# Side-chain swaps in a nanobody against a phage-Barnase-EndoU-ColicinE5/D-RelE like nuclease 3 domain

The target is a phage-Barnase-EndoU-ColicinE5/D-RelE like nuclease 3 domain-containing protein from Eubacteriales.

Target sequence: MKYIDYVPDIIESPDYVGINPNEDGTESVELIKRYRDNILVGIKLDEENGYLYVSTMHDIQEGKINRRLHSGRIKEFSVDTKENK

Starting nanobody, numbered sequentially along its chain: QVQLVESGGGLVQAGGSLRLSCAASGSILIILTMGWYRQAPGKERELVAAINIVDRTEYADSVKGRFTISRDNAKNTVYLQMNSLKPEDTAVYYCNFRLILRTGSTLSFRAYWGKGTPVTVSS

Folding the sequences together gives this model.
């Protein structure tokens, strides 16, 4: 199964999320979900046109997830809060 | 589809406090950023405070140490605690949410603004 088949699931129920500035002043969203591999989806936001697009997608090692949690770059995302919305 | 409801504004004497609230309702997948902006007569709208999904905060220099932004994720609500108010804080305060929601069969990024809540600080 290709990573792209996981994108809807990752966006709708990520395990970890982060938001970071890009060099051009825009922002990127990082969404990470644990499967057998940990998959990261990077999303860029087009504020002028109101849409988003996937800018990167790759696996991410557990050590890197832990380092980013410690630094505050990402945070654990609660799945339960969005099921009621 | 998303609605923002602000409360907590009003008239207060200098040195006083107010707490603003803004709650979002509707079908929301992810709230990325919640924030407060203000606009005084004859001035441009300016950022007052913002908090993002990883709880990183940003404050305008003019309010640091006096205002505190916080959020309640279970209620999709952002708060602004305004202490030691000054006449210069007089403005209409607007909440702003940046979020991801489902639009038909696709996902969309949207920014929503509240209608504004007036705050008047008398000397």
């Amino acid at each position: 199964m290709k990573y792209i088949d996981y994108v809807p699931d990752i966006i709708e129920s990520p395990d970890y999320v982060g938001i970071n500035p890009n060099e051009d002043g825009t922002e990127s969203v990082e969404l990470i979900k644990r499967y057998r591999d940990n998959i990261l989806v990077g999303i860029k936001l087009d504020e002028e046109n109101g849409y988003l697009y996937v800018s990167t997608m790759h696996d991410i090692q557990e050590g890197k997830i832990n380092r980013r949690l410690h630094s505050g770059r990402i945070k654990e995302f609660s799945v339960d809060t969005k099921e009621n919305k | 589809q998303v609605q923002l409801v602000e409360s907590g504004g009003g008239l207060v004497q200098a040195g006083g406090s107010l707490r603003l609230s803004c709650a979002a309702s509707g079908s929301i997948l992810i709230i990325l950023t919640m924030g407060w902006y203000r606009q005084a007569p004859g001035k441009e709208r300016e950022l007052v405070a913002a908090i993002n999904i990883v709880d990183r905060t940003e404050y305008a220099d003019s309010v640091k140490g006096r205002f505190t932004i916080s959020r309640d994720n279970a209620k999709n609500t952002v708060y602004l605690q305004m202490n030691s108010l000054k006449p210069e804080d007089t403005a209409v305060y607007y909440c702003n949410f940046r979020l991801i929601l489902r639009t038909g069969s696709t996902l969309s990024f949207r920014a929503y603004w509240g209608k504004g809540t007036p705050v008047t600080v008398s000397s």

Every structure here, and every gain, loss or tie, is computed rather than measured.

## The hydrophobic contacts of the CDR loops

Our first step swaps I53->D + V54->R + L107->Y in the nanobody, which is then predicted to bind far more weakly than the reference, our starting design. Originally, CDR2's I53 rests on target V17, I19 and F77, V54 on target I74 and K75, and CDR3's L107 on target I11 and L52. The variant has no reliable placement, perhaps because charges now face greasy surfaces.

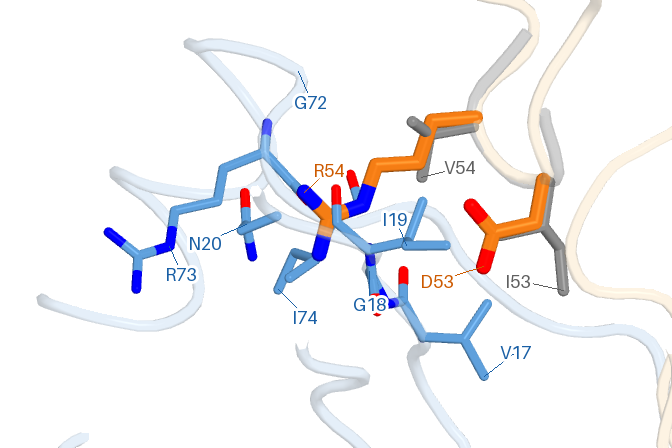
V54->R and I53->D overlaid on the reference pose near target V17, I19 and I74, with old side chains gray, new ones orange and target residues blue. Dashes in these pictures mark polar contacts in a single prediction; the discussion ignores those that don't recur across predictions.

Next, I30->V + T33->F + I100->W is predicted to bind much more weakly. In the reference, I30 meets target L31, I100 meets target L52, and T33 has no lasting partner. Two bulky rings may crowd the interface, but the model cannot place this variant with confidence.

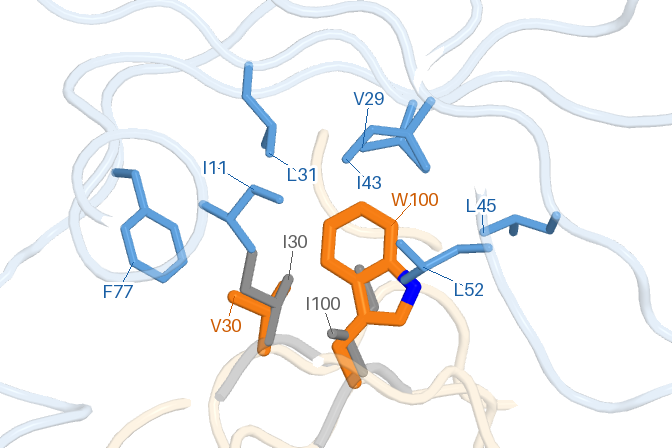
I100->W and I30->V overlaid on the reference pose near target L31 and L52.

With T33->I + I53->P + F109->K, predicted binding is weaker. CDR3's F109 normally lies against target L45 and E47 and makes a backbone-to-backbone hydrogen bond with target G50. Lysine gives up that ring, and proline could distort CDR2, though the pose is too uncertain to tell.

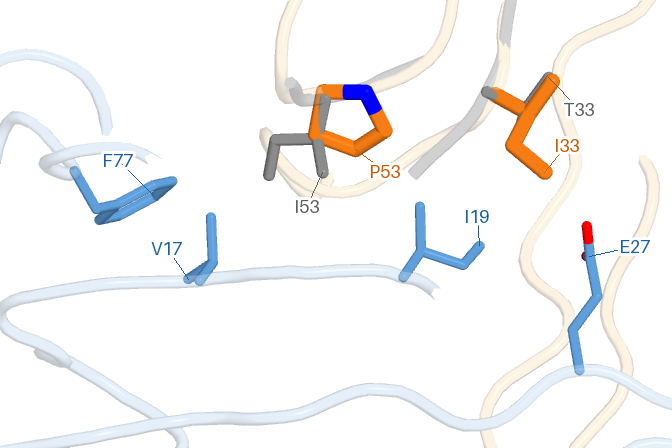
I53->P and T33->I overlaid on the reference pose near target V17, I19 and E27.

I53->F + R102->N + L107->Y is expected to bind far more weakly. Asparagine cannot reproduce the salt bridge from CDR3's R102 to target E12, and two aliphatic contacts must accommodate rings. No dependable pose emerges to separate these effects.

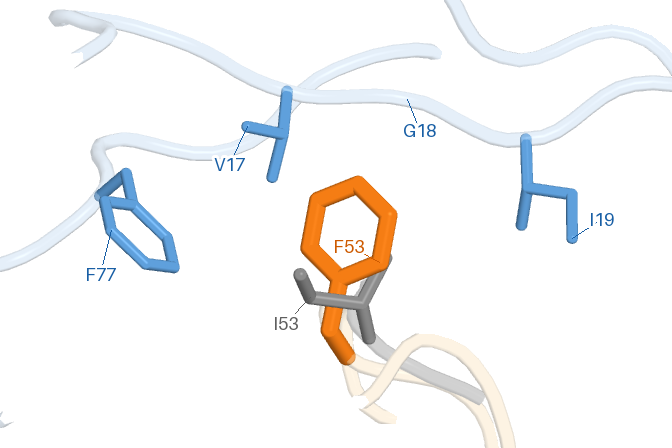
I53->F overlaid on the reference pose near target V17, I19 and F77.

For V54->H + I100->L + F109->Y, the prediction is much weaker binding, with no settled pose. The last two swaps are chemically mild, yet they reshape side chains facing target L52 and L45, while histidine brings polarity beside target I74. Fit may matter as much as hydrophobicity.

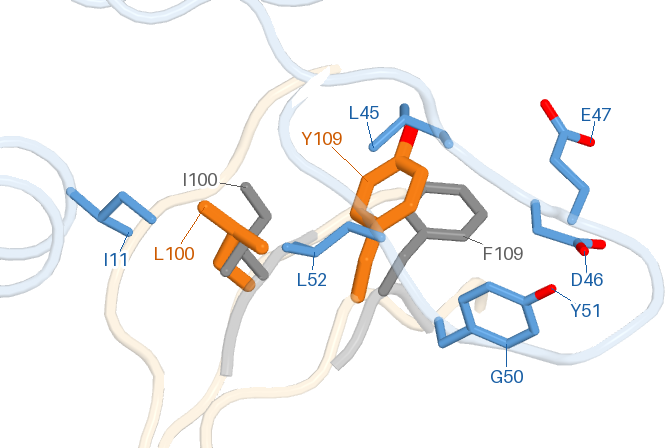
F109->Y and I100->L overlaid on the reference pose near target L45, E47 and L52.

The step I28->D + L29->F + L107->D + S108->N is predicted to bind far more weakly. In the reference, I28 has no regular partner, L29 leans on target E12, and S108 grazes target G50 and L52. The new arrangement is unresolved, but aspartate at 107 seems ill suited to target I11 and L52.

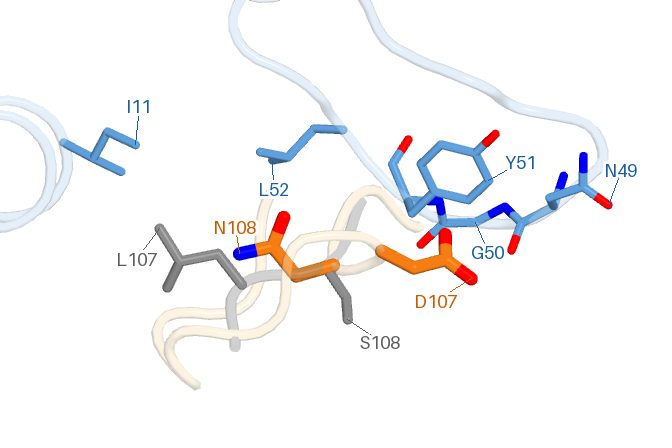
L107->D and S108->N overlaid on the reference pose near target I11, G50 and L52.

## Around the target's I19 and E47

G26->D + I53->E + R98->Y + R110->Q gives much weaker computed binding and no trustworthy pose. G26 and R110 have no steady partners to lose. Likelier causes are the loss of the salt bridge from CDR3's R98 to target E47 and a carboxylate facing target V17 and I19.

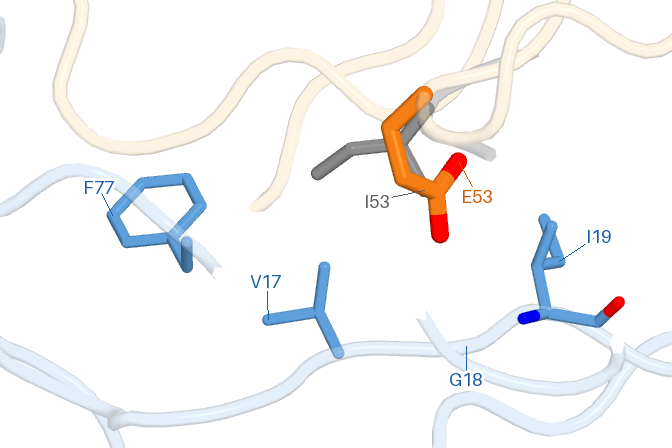
I53->E overlaid on the reference pose near target V17, I19 and F77.

L29->I + I53->L + F109->D is predicted to bind far more weakly, and its position on the target is unclear. Two swaps merely move a branch. The third replaces a ring with an acid beside target L45 and E47, where it could lose packing and be repelled.

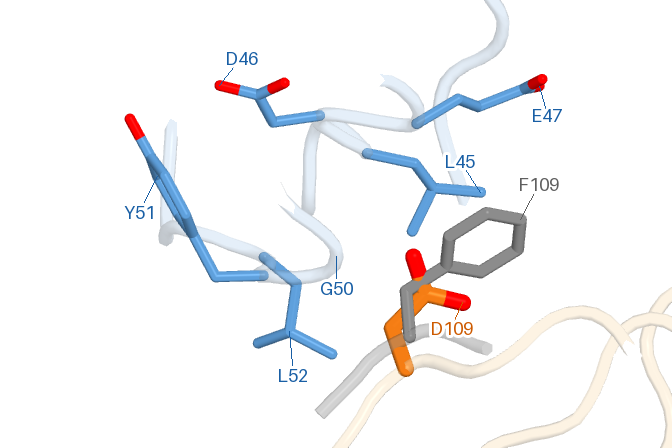
F109->D overlaid on the reference pose near target L45, E47 and G50.

Taken alone, I53->L is predicted to bind about as tightly as the reference. Leucine keeps target V17 and I19 and trades F77 for G18, while the nanobody's L107 slips off target L52. This tolerance suggests that the previous loss involves L29->I or F109->D. We still keep the starting design.

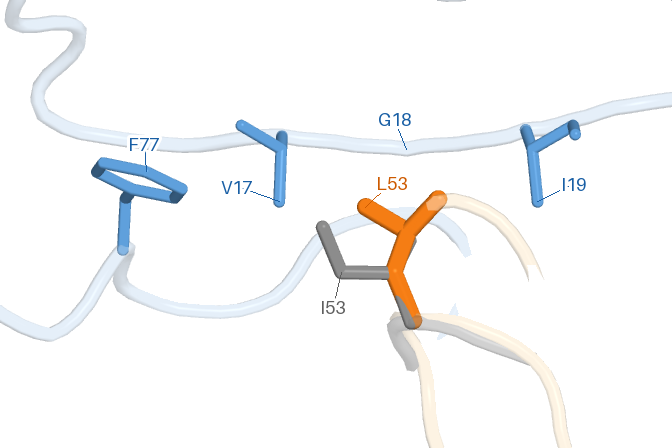
I53->L beside target V17, G18, I19 and F77.

With L29->S + R98->N + S108->G + F109->E, we get far weaker predicted binding and no credible pose. Target E47 loses its arginine partner and is offered another acid, a plausible penalty. Serine also has less surface than leucine to lay against target E12.

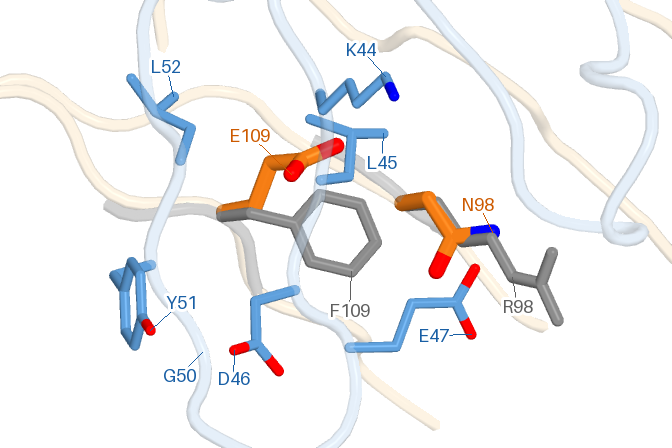
F109->E and R98->N overlaid on the reference pose near target L45 and E47.

## Positions 107 and 108, and the loops around them

The single swap S108->R is predicted to bind more tightly. Where serine only brushes target G50 and L52, arginine lies against target Y51. Its long chain and flat, charged tip suit an aromatic ring, which probably explains the gain. This becomes the reference.

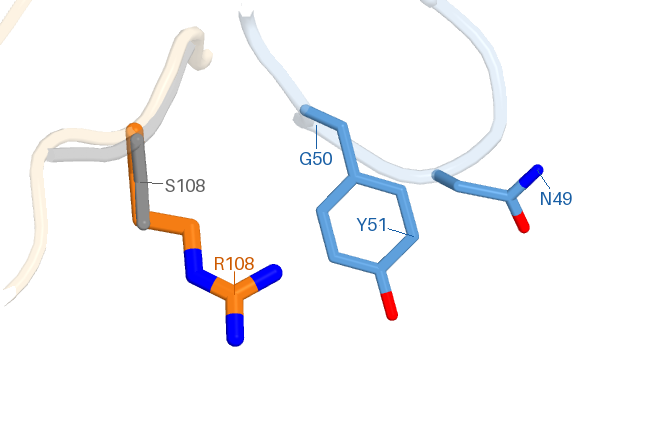
S108->R beside target N49, G50 and Y51.

On that background, I53->V + V54->I + L107->W is predicted to bind far more tightly. V53 keeps target V17 and I19 but lets go of F77, while I54 adds target I19 and R73 to I74 and K75. L107 in this reference touches only target I11; tryptophan spans P8, I11 and E12 on that helix and hydrogen-bonds to E12. The nanobody's I30 also regains target L31. Broader coverage is the likely benefit, though no swap is isolated. We carry all three forward.

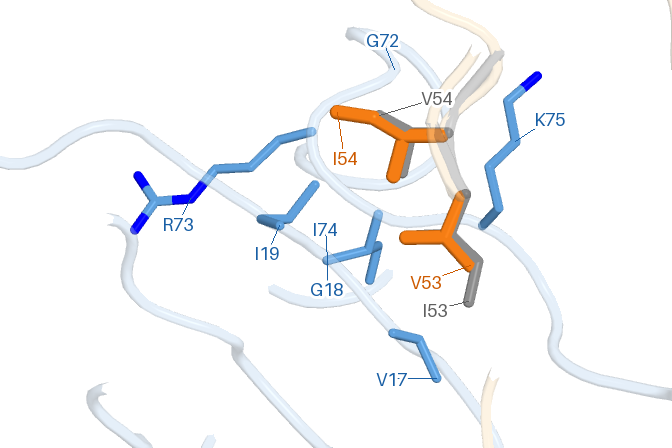
V54->I and I53->V beside target V17, I19, R73, I74 and K75.

M34->T + T103->V + T106->A + W107->H is expected to bind more tightly again. Histidine, another ring able to donate a hydrogen bond, preserves tryptophan's contacts, including the bond to target E12. The other three positions make no steady contact before or after. Meanwhile I54 loses target R73, and R108 loses a hydrogen bond to the backbone of target N49. The contacts do not explain this gain, but it makes the variant our reference.

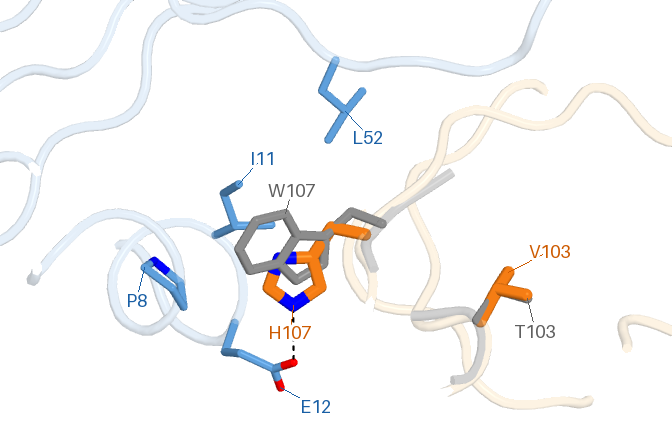
W107->H and T103->V with target P8, I11, E12 and L52.

## CDR3 along the target's E47 to L52

R110->N leaves predicted binding essentially unchanged. Arginine only skims target G50 and asparagine finds no lasting partner, while the nanobody's I30 picks up target P14. Position 110 seems peripheral, and the reference keeps its arginine.

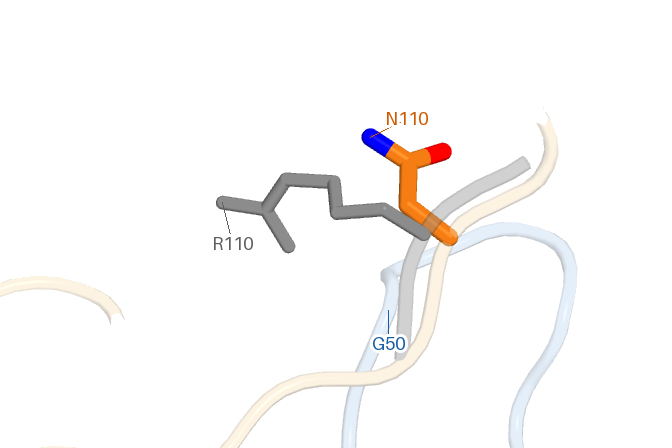
R110->N near target G50.

V53->I + H107->P + R108->L + A111->S is predicted to bind much more weakly, with no reliable pose. Isoleucine restores the original residue at 53, and A111 has no steady partner. Suspicion falls on proline, which cannot donate a hydrogen bond to target E12, and on removing the arginine from target Y51.

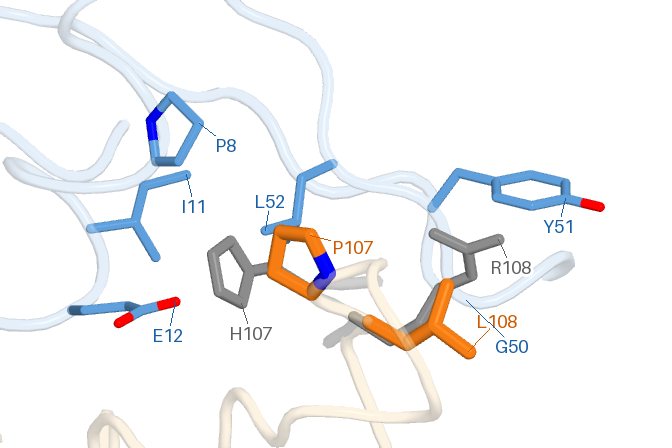
H107->P and R108->L with target P8, I11, E12 and Y51.

For D55->N + R56->H + R108->T + F109->R, computed binding is far weaker and the placement uncertain. The swaps remove D55's salt bridge to target K75, change R56 where it grazes target N20 and G72, and replace the side chains lying on target Y51 and L45. Any benefit from an arginine near target E47 apparently fails to compensate.

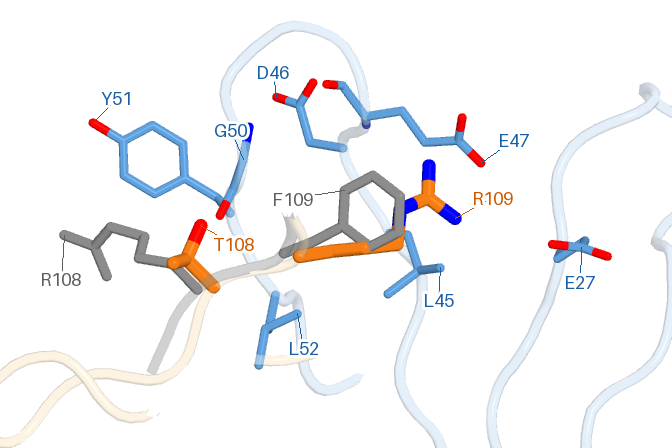
F109->R and R108->T overlaid on the reference pose near target L45, E47 and Y51.

L32->Q + R98->G + R102->H + F109->L is predicted to bind far more weakly. In the reference, CDR1's L32 nestles against target I19, V29 and L45, R98 forms salt bridges with target E27 and E47, and R102 with target E12. Stripping those charges, making 32 polar and shrinking 109 could each contribute, and no convincing pose remains.

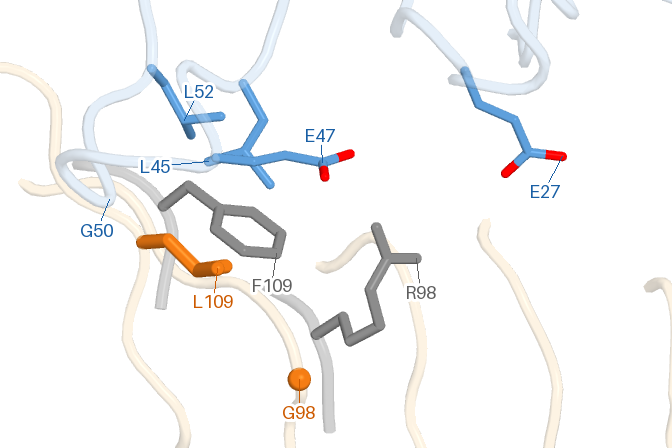
F109->L and R98->G with target E27, L45 and E47.

## The interface as a whole

The best design carries M34->T + I53->V + V54->I + T103->V + T106->A + L107->H + S108->R. It is predicted to bind far more tightly than the start, with a confidently modelled interface.

Final sequence: QVQLVESGGGLVQAGGSLRLSCAASGSILIILTTGWYRQAPGKERELVAAINVIDRTEYADSVKGRFTISRDNAKNTVYLQMNSLKPEDTAVYYCNFRLILRVGSAHRFRAYWGKGTPVTVSS

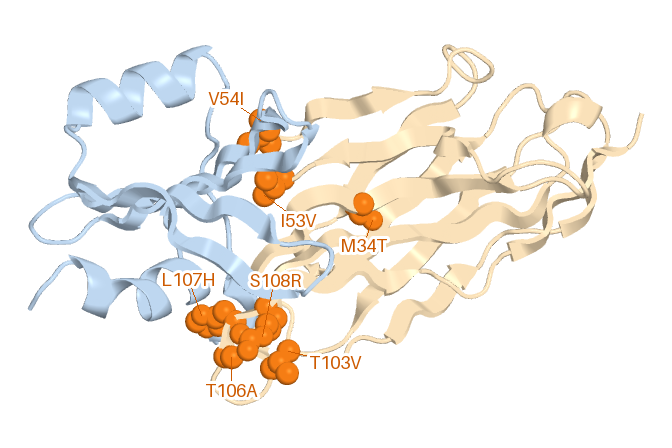
The final complex, with the target pale blue, the nanobody pale orange and the side chains that differ from the start as orange spheres.

The predictions favor an aliphatic core: nanobody L32 against target I19, V29 and L45, V53 against target V17 and I19, I54 against target I74 and K75, and I100 against target L52. Leucine and isoleucine also serve at 53. In CDR1, L29 and I30 add contacts with target E12 and F77.

Around that core, they favor complementary charges, with D55 for target K75, R98 for target E27 and E47, and R102 for target E12. In CDR3, they favor histidine or tryptophan at 107 to cover the helix and hydrogen-bond to target E12, arginine at 108 for target Y51, and phenylalanine at 109 for target L45, E47 and G50.

They disfavor designs with acids or proline at 53 or 107, a broken salt bridge, or a replacement for F109. Those warnings all come from combined swaps, so they are less certain for any one position than the predicted gain from S108->R.